# Refining a nanobody against a WD40/YVTN/BNR-like repeat-containing protein from Actinomycetes

Target sequence (possibly one domain of the protein): MSDPVDGKFRILSTSNGGRSWSVLPSVGMPDTTGEGAFAASGDCLVTAGRSAFIITGGAQSRVLRSDDRGRTWTTAASAIPAGDAAGGFALAFADPRHGIVVGGDFADPTDNTDAAAYTRDGGRTWTGGIDLTHVGEDVAFVGGGHRVAIATGTYRGSSGTSLTRDGGRTWQRLSDQGFHAVKCVPGGTCWGAGATGQVGVLRIR

Starting nanobody, numbered sequentially along the chain: EVQLVESGGGLVQAGGSLRLSCVASGISGFLPYVAWYRQPPGNERDWVATIILFSTEFADSVKGRFTVSRDNAKNTLYLQMNSLEPEDTATYYCWDDRYDIWGQGTLVTVSS

Computed backbone of the complex, before any changes:
């Protein structure tokens, strides 16, 4: 996926293991003028089952969903406030129905009101109004269920890592140490990659 | 350590084009809020353009002639300068908000 052209994201597709790539027809892509995807963690585009999801920010903050390998997309509001440096930044799905979006505002990074949202219907609707205490740069589910997840971020006076145990409905701050990216493995161990090359390890029991 | 390095400056005739690059190294992630500035000979540094995550803004003096873009995979910011004028002669700097750092600058000279 690349930045919008003529108001639409371009989706590249391969059917031969990456030997060649083609741009999918744009007719199935909604207008995304003034929107963008935050790519730093890589978690602005994820898959769950046969579905793919994109989280956007800017003029609007939306979750785009495709069930046909990127040929057509539907949209839903992410419930994260949008703005020039604001919106959803990352999302994760534990299974095809349960997901979490996190975000914030890099122009006002210490205001993390409404920085998280969750879905229980596969991203068709999102429940927001959920605060973090740090910018939400990345989110990852922990273990094999859909209830436990880690959110993390660090930017100019806004840094931290938080835990949810209820699928993203409430968040508990675990650490003042924030990271740009987080990945969790089975068994409850999570790894963070931070500013200037810091690496962190967190174990959730 | 985090560094910004500009390149692509040089001598060009009025009406010509140049593309400047700013490569960030030593970072984890990318830079959501970056800008180009320029310092004309004997003058103070002036703002040229900003990329802030989902938006771009330009100084009035360059609107319609300059564009910005980024390649996040390469941590590179670009300034495309078209229809250059002698008044565009300056040392061009990129700046980053996350770390509050500047590059060393690259000189652009536009001859009449």
């Amino acid at each position: 996926m690349s930045d919008p052209v003529d108001g639409k994201f371009r989706i590249l597709s391969t059917s031969n293991g990456g030997r060649s790539w083609s741009v999918l027809p744009s007719v199935g892509m909604p207008d995304t003028t003034g929107e963008g995807a935050f790519a730093a963690s890589g978690d602005c585009l994820v898959t769950a089952g046969r579905s793919a999801f994109i989280i956007t920010g800017g003029a609007q903050s939306r979750v785009l969903r495709s069930d046909d390998r990127g040929r057509t997309w539907t949209t839903a509001a992410s419930a994260i406030p949008a703005g020039d440096a604001a919106g959803g930044f990352a999302l994760a799905f534990a299974d095809p129905r349960h997901g979490i979006v996190v975000g914030g505002d890099f122009a006002d990074p210490t205001d993390n009101t409404d920085a998280a949202a969750y879905t229980r219907d596969g991203g068709r609707t999102w429940t927001g109004g959920i605060d973090l205490t740090h910018v939400g740069e990345d989110v990852a589910f922990v273990g094999g269920g859909h209830r436990v997840a880690i959110a993390t971020g660090t930017y100019r006076g806004s840094s931290g890592t938080s835990l949810t145990r209820d699928g993203g409905r409430t968040w508990q701050r675990l650490s003042d140490q924030g990271f740009h990216a987080v990945k969790c493995v089975p068994g409850g161990t999570c790894w963070g990659a931070g500013a200037t090359g810091q690496v962190g390890v967190l174990r959730i029991r | 350590e985090v560094q910004l390095v500009e390149s692509g400056g040089g001598l060009v005739q009025a009406g010509g084009s140049l593309r400047l690059s700013c490569v960030a190294s030593g970072i984890s992630g990318f830079l959501p809020y970056v800008a180009w500035y320029r310092q004309p000979p004997g003058n103070e540094r002036d703002w040229v353009a900003t990329i802030i995550l989902f938006s771009t803004e330009f100084a009035d003096s360059v609107k319609g002639r300059f564009t910005v873009s980024r390649d996040n995979a390469k941590n590179t910011l670009y300034l495309q300068m078209n229809s250059l004028e002698p008044e565009d002669t300056a040392t061009y700097y990129c700046w980053d908000d996350r770390y509050d750092i500047w590059g060393q600058g690259t000189l652009v000279t536009v001859s009449s």

All structures were predicted, and effects on binding were computed from their interfaces rather than measured.

## Round 1: Y33I and L53P

Combining Y33I in CDR1 with L53P in CDR2 improved predicted binding. The binder's Tyr33 had only grazed target Tyr155, whereas isoleucine rested against target Phe106 and Ala107. Pro53 kept leucine's contacts with target Phe38 and Ala85 but lost those with Phe89 and Phe106. The new hydrophobic contact at position 33 may have outweighed that loss, although neither replacement was tested alone. Both were carried forward.

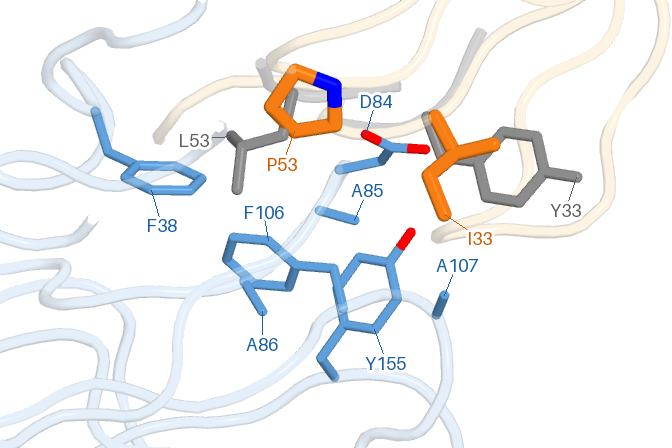
L53P and Y33I near target Phe38, Ala85, Phe106 and Ala107, with old side chains gray, new ones orange and target residues blue. Here and below, any dashes link polar atoms that lie close in one sampled model; a bond that most other predictions lack is treated as absent in the text.

## Round 2: E57K, D97H and R98N

With E57K in CDR2 and D97H and R98N in CDR3, the design ranked better. Lys57 turned a likely repulsion from target Asp84 into a salt bridge. His97 gave up aspartate's salt bridge to target Arg156, but hydrogen-bonded to Tyr155 and, through the backbone, to Arg156, lying against both.

Asn98 lost arginine's links to target Glu137, Thr154 and His180, stayed against Tyr155 and bonded to the Arg156 backbone. Elsewhere, binder Pro32 reached target Phe38 and binder Pro53 reached target Phe106, while binder Ser28 lost a bond to target His180. The charge reversal plausibly helped, but its share is unknown. All three replacements were kept.

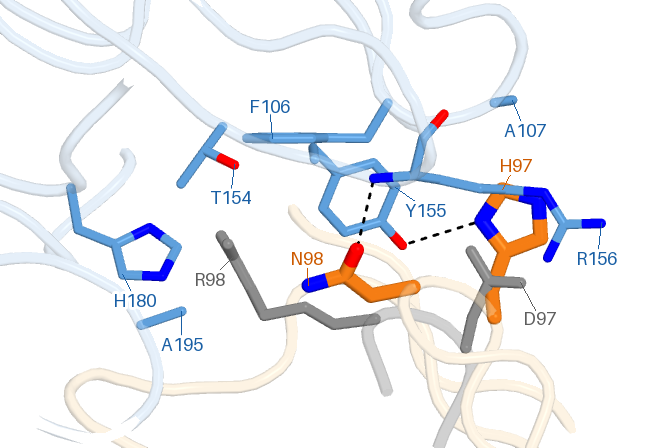
R98N and D97H beside target Thr154, Tyr155, Arg156 and His180.

## Round 3: S28Y, I33T and S55G

S28Y and I33T in CDR1, with S55G in CDR2, made binding far less likely by the model. No reliable complex emerged, so the set was dropped. The binder's Ser28 had bonded to the backbone of target Gly194, where tyrosine may be too bulky. Threonine offered less hydrophobic surface than Ile33 for target Phe106 and Ala107, and glycine removed the Ser55 side chain beside target Asp84.

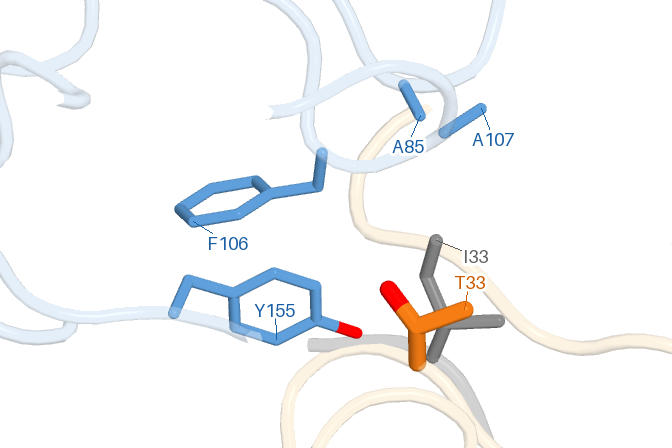
I33T, laid onto the earlier design's pose, near target Phe106 and Ala107.

## Round 4: S28V, P53A and Y99N

The calculation strongly disfavored S28V, P53A and Y99N together, and could not place the binder with confidence. Valine lacked the Ser28 hydroxyl for bonding to target Gly194, and alanine removed the Pro53 ring that had met target Ala85 and Phe106. Tyr99, in CDR3, had only skimmed target Ala195, making the first two replacements likelier causes. None was retained.

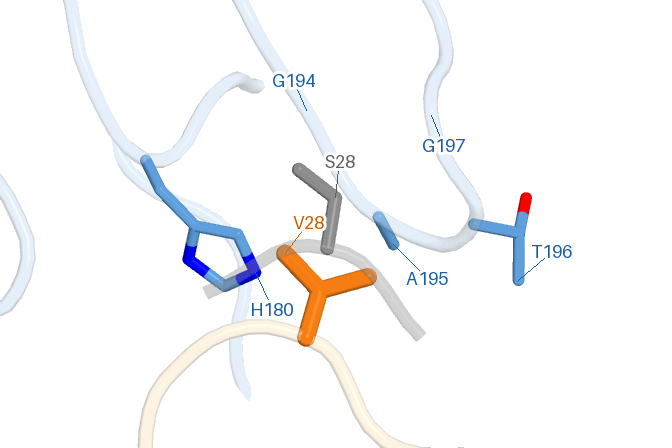
S28V beside target Gly194, Ala195, Thr196 and Gly197.

## Round 5: P32F

On its own, P32F in CDR1 reduced predicted binding. Phenylalanine kept proline's contacts with target Phe38, Phe106 and Tyr155 and added Ala40, but the binder's Phe30 lost touch with target Phe38. The larger ring may have crowded an already aromatic site, so an added contact need not mean a better fit. Pro32 stayed.

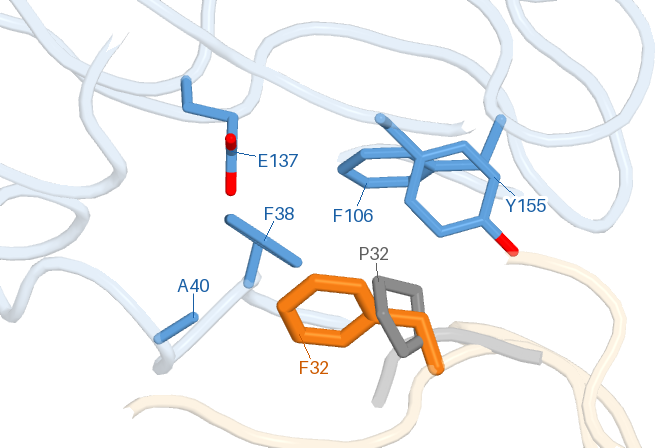
P32F among target Phe38, Ala40, Phe106 and Tyr155.

## Round 6: G26H, H97R and Y99F

A variant carrying G26H in CDR1 and H97R and Y99F in CDR3 ranked far worse. The binder settled differently, with Arg97 leaving histidine's partners, target Tyr155 and Arg156, for a salt bridge to Asp84. Phe99 met target Arg156, His26 found no lasting partner, and binder Ser28 lost its bond to target Gly194. Repulsion between Arg97 and target Arg156 may have encouraged the move. The variant was discarded.

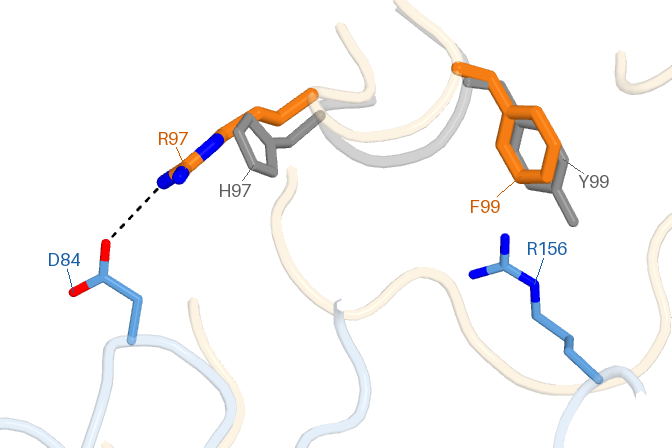
H97R and Y99F with target Asp84 and Arg156, the old binder laid onto the new pose.

## Round 7: F30E and N98W

Pairing F30E in CDR1 with N98W left the binder far less likely to bind, by the model, and without a dependable placement. Glutamate put a charge where Phe30 had covered the nonpolar target residues Phe38 and Ala40. Tryptophan put a large ring where Asn98 had bonded to the backbone of target Arg156. Either could have been responsible, and neither was kept.

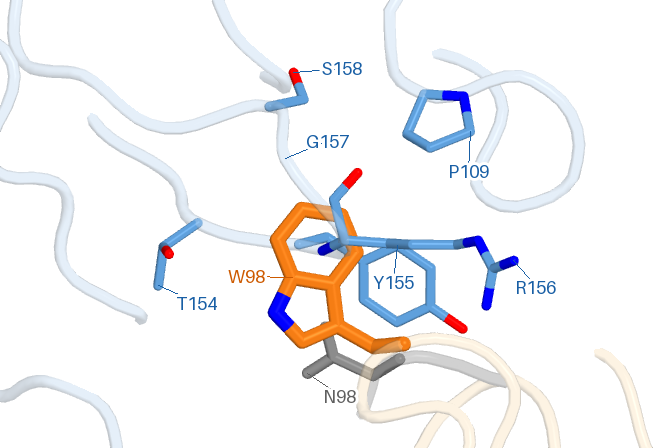
N98W, laid onto the earlier design's pose, near target Thr154, Tyr155 and Arg156.

## Round 8: I52L

The single CDR2 replacement I52L gave stronger predicted binding. Both side chains lay against target Asp84, so the contacts did not explain the gain. Leucine branches farther from the backbone and may have suited the loop better. Leu52 became part of the best design so far.

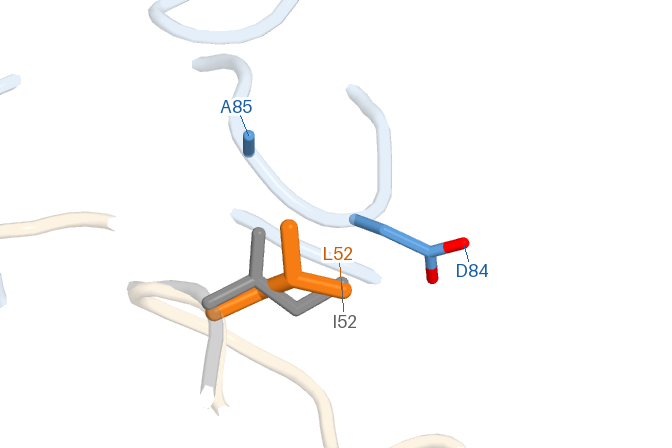
I52L next to target Asp84 and Ala85.

## Round 9: P32F and D100T

Predicted binding was weaker when P32F was paired with D100T in CDR3. Position 100 hardly reached target Arg156 with either side chain. Phe32 again added target Ala40, and binder His97 gained a bond to target Arg156, but binder Phe30, Pro53 and Phe54 lost target Phe38, Phe106 and Ala37, respectively. The pair was set aside.

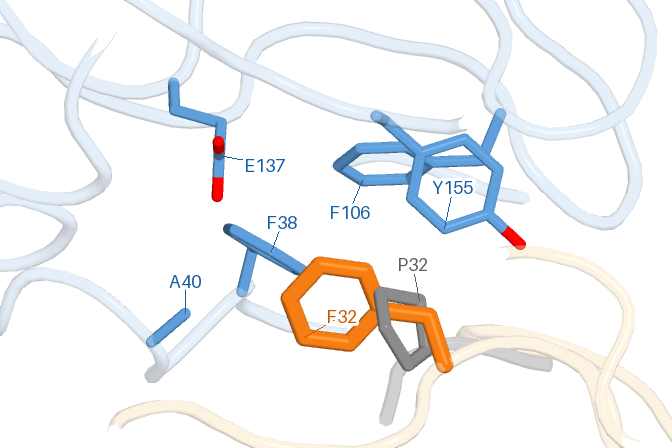
P32F with target Phe38, Ala40, Phe106 and Tyr155.

## Round 10: P32F and Y99T

P32F with Y99T also ranked worse than the best design so far. Thr99 lost tyrosine's faint contact with target Ala195. Phe32 reached target Ala40 as before, while binder Pro53 parted from target Phe106. Since P32F had been disfavored alone, it probably contributed here too. Neither replacement was adopted.

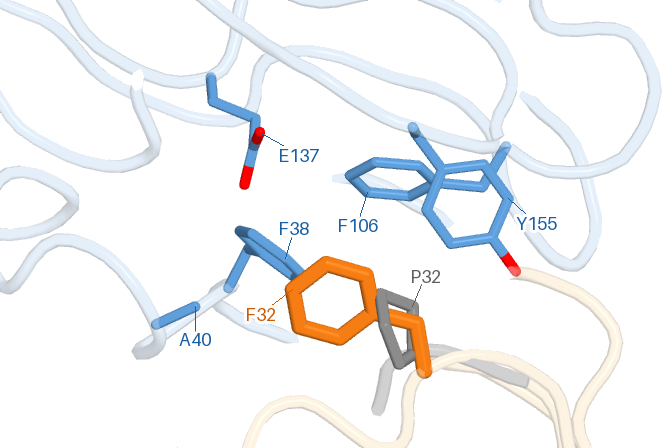
P32F near target Phe38, Ala40, Glu137 and Tyr155.

## Round 11: P32L

P32L left predicted binding essentially unchanged. Leucine met the same target residues as proline: Phe38, Phe106 and Tyr155. Binder Ser28 gained target Thr196, while binder Phe30 and Phe54 lost target Phe38 and binder Pro53 lost target Phe106. Similar losses had accompanied P32F, so they could not alone explain its result. The site seemed to accept an aliphatic side chain more readily than an aromatic one. Pro32 was retained.

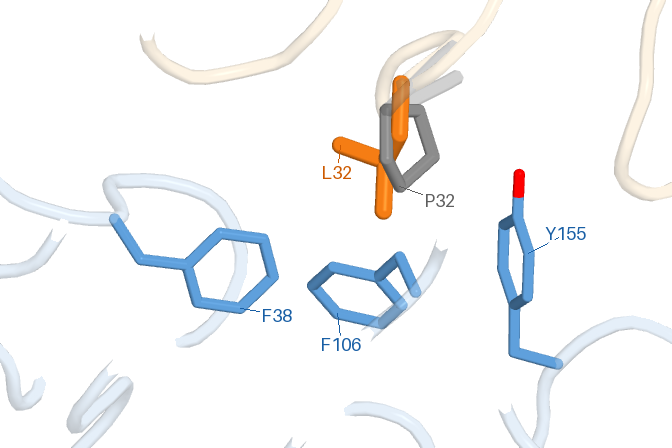
P32L against target Phe38, Phe106 and Tyr155.

## Round 12: S28I, H97V and D100Y

Together, S28I, H97V and D100Y sharply reduced predicted binding. In the best design so far, Ser28 bonded to the backbone of target Gly194, Ala195 and Gly197. Isoleucine lay against the latter two but kept only the main-chain bond to Ala195. Val97 touched target Arg156 without histidine's hydrogen bonds, and Tyr100 had no consistent partner. Nonpolar contact apparently could not make up for the lost bonds, and the set was rejected.

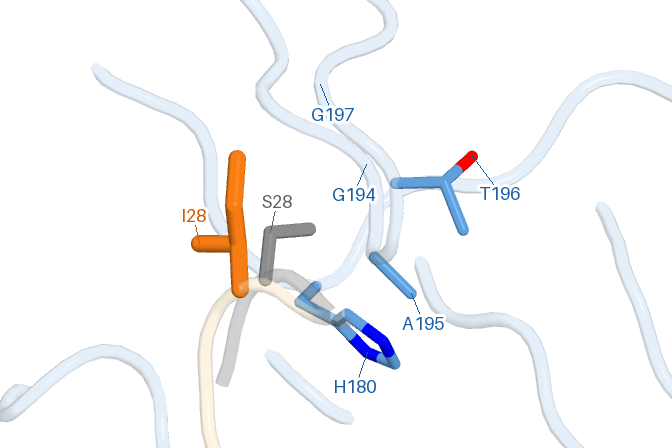
S28I alongside target Gly194, Ala195 and Gly197.

## Round 13: P32L, H97L and N98L

Introducing P32L, H97L and N98L made the design rank far worse. Leu32 kept proline's partners, but Leu97 disengaged, and Leu98 rested on target Tyr155 and Arg156 without asparagine's hydrogen bond. The binder moved, with its Ser28 leaving target Gly194 and Ala195 for Arg156, and its Asp96 forming a salt bridge to that arginine. Because P32L alone had been neutral, the CDR3 replacements were the likelier cause. None was carried forward.

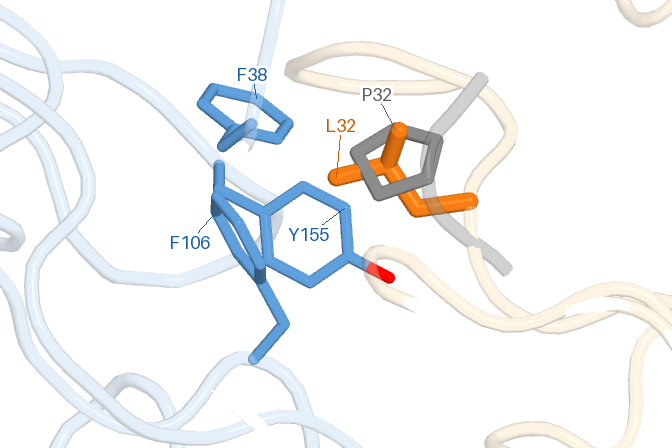
P32L surrounded by target Phe38, Phe106 and Tyr155.

## Round 14: F30I, H97E and N98Y

The combination of F30I, H97E and N98Y was strongly disfavored by the calculation. Ile30 still touched target Phe38 and Ala40. Glu97 kept the hydrogen bond to target Tyr155 and formed a salt bridge with Arg156, but lost histidine's ring contact with Tyr155 and the backbone bond to Arg156. Tyr98 lay against both target residues without asparagine's bond. These losses may have outweighed the salt bridge, though the contacts hardly explained so large a fall. The variant was dropped.

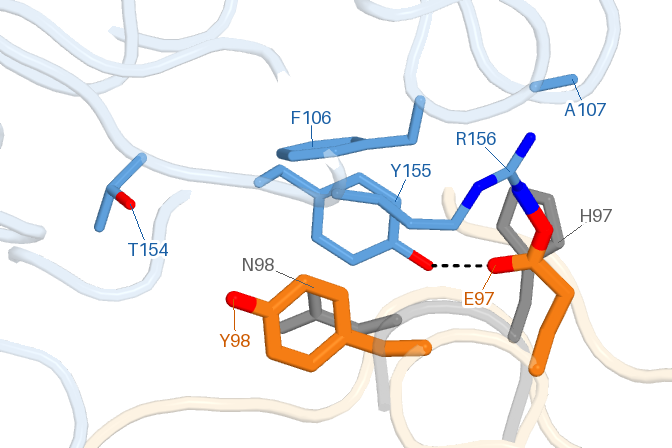
H97E and N98Y beside target Tyr155 and Arg156.

## Round 15: F54R

F54R in CDR2 was enough to make binding far less likely in the model, which found no trustworthy complex. Phe54 had occupied a pocket formed by target Gly36, Ala37, Phe38, Gly57, Gly58, Asp84, Ala85, Ala86 and Phe89, with a main-chain hydrogen bond to Asp84. That largely nonpolar lining suits a flat ring and probably could not compensate for burying arginine's charge. Phe54 stayed.

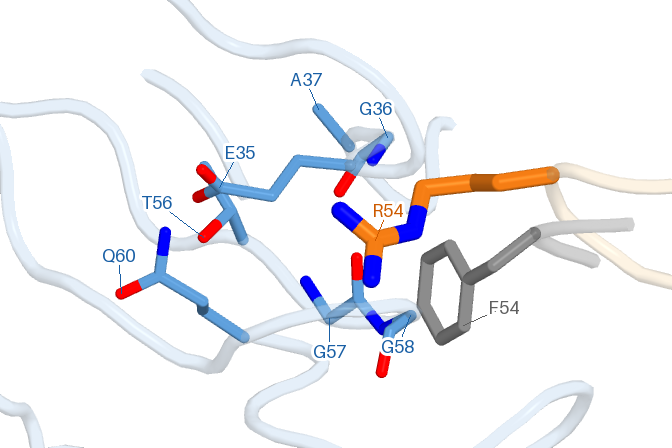
F54R, laid onto the earlier design's pose, near target Gly36, Ala37, Gly57 and Gly58.

## Round 16: G26S, S55D and N98T

Predicted binding was much weaker with G26S, S55D and N98T. Position 26 remained at the fringe, near target Thr196. Asp55 exchanged serine's hydrogen bond to target Asp84 for a probably repulsive pairing of negative charges. Thr98 stayed against target Tyr155 but lost the bond to Arg156, and binder Pro53 lost target Phe106. The changes at 55 and 98 both looked costly, and the set was discarded.

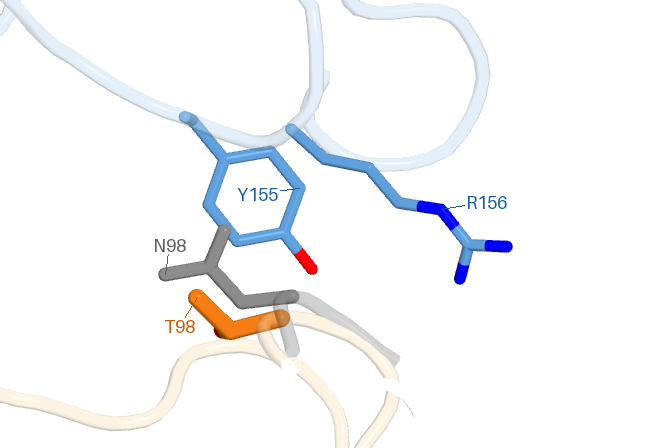
N98T next to target Tyr155 and Arg156.

## Round 17: I27A, F30Y and N98Y

I27A and F30Y in CDR1, combined with N98Y, reduced predicted binding. Position 27 only brushed target Ala195 in either form, and Tyr30 preserved the contacts with target Phe38 and Ala40. Tyr98 again lacked asparagine's bond to the backbone of target Arg156, a possible cause. Binder His97 gained a bond to that arginine, while binder Pro32 lost target Phe38. These replacements were not kept.

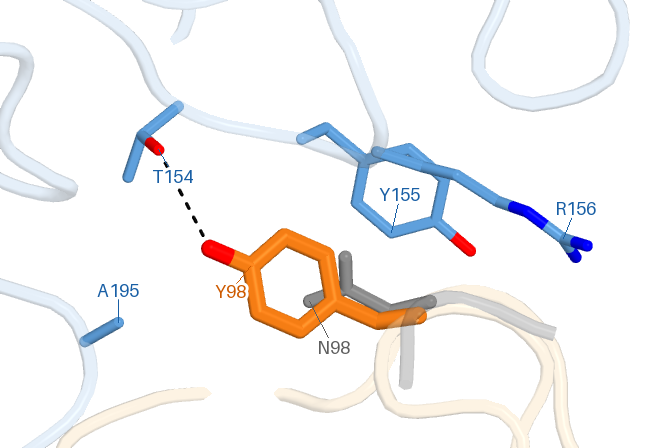
N98Y near target Thr154, Tyr155, Arg156 and Ala195.

## Round 18: S55G and H97Y

With S55G and H97Y, the design ranked worse. Gly55 no longer engaged target Asp84, and Tyr97 left target Tyr155 and Arg156 for Ala107. Binder Phe30 gained target Phe106 and His180, and binder Ile33 reached target Ala85, but binder Ser28 lost its bonds to target Gly194 and Ala195. The new contacts apparently did not repay the lost hydrogen bonds, and the pair was rejected.

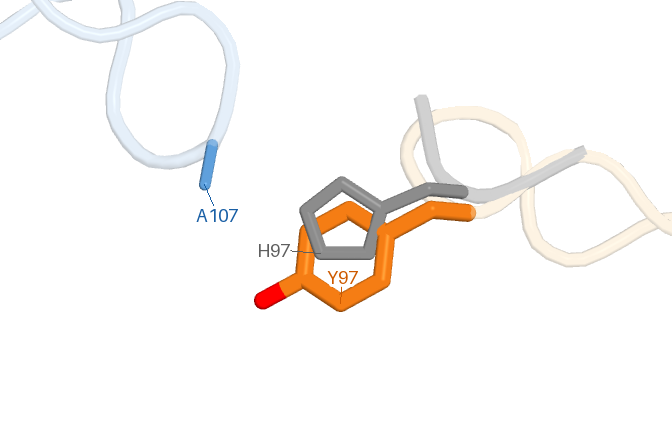
H97Y with target Ala107, the old binder laid onto the new pose.

## What the predictions favor

The best design overall came from round 8 and carried Y33I, I52L, L53P, E57K, D97H and R98N. It ranked far better than the start, with a confidently predicted interface.

Final sequence: EVQLVESGGGLVQAGGSLRLSCVASGISGFLPIVAWYRQPPGNERDWVATILPFSTKFADSVKGRFTVSRDNAKNTLYLQMNSLEPEDTATYYCWDHNYDIWGQGTLVTVSS

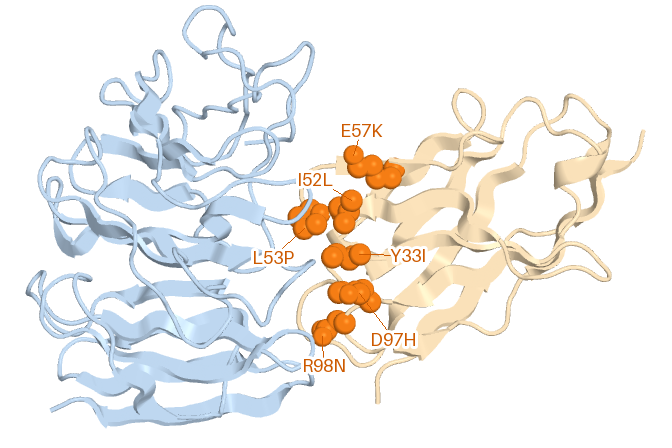
The whole final complex, with the target pale blue, the binder pale orange and side chains that differ from the start shown as orange spheres.

The predictions favor a hydrophobic center. Binder Phe54 fills the target's glycine- and alanine-rich pocket, while binder Phe30, Pro32, Ile33 and Pro53 cover target Phe38, Ala40, Ala85, Phe106, Ala107 and Tyr155. Proline or leucine serves at position 32, and leucine is preferred to isoleucine at 52.

Around this center, the calculations favor specific polar partners: binder Ser28 for the target backbone at Gly194, Ala195 and Gly197, binder Ser55 and Lys57 for target Asp84, and binder His97 and Asn98 for target Tyr155 and Arg156. These preferences are less certain, since they come from combined replacements.

The clearest things to avoid are arginine at binder position 54 and phenylalanine at 32. The predictions also caution against a charge at 30, acidic side chains near target Asp84, and bulky or nonpolar substitutes for the hydrogen-bonding residues at 28, 97 and 98.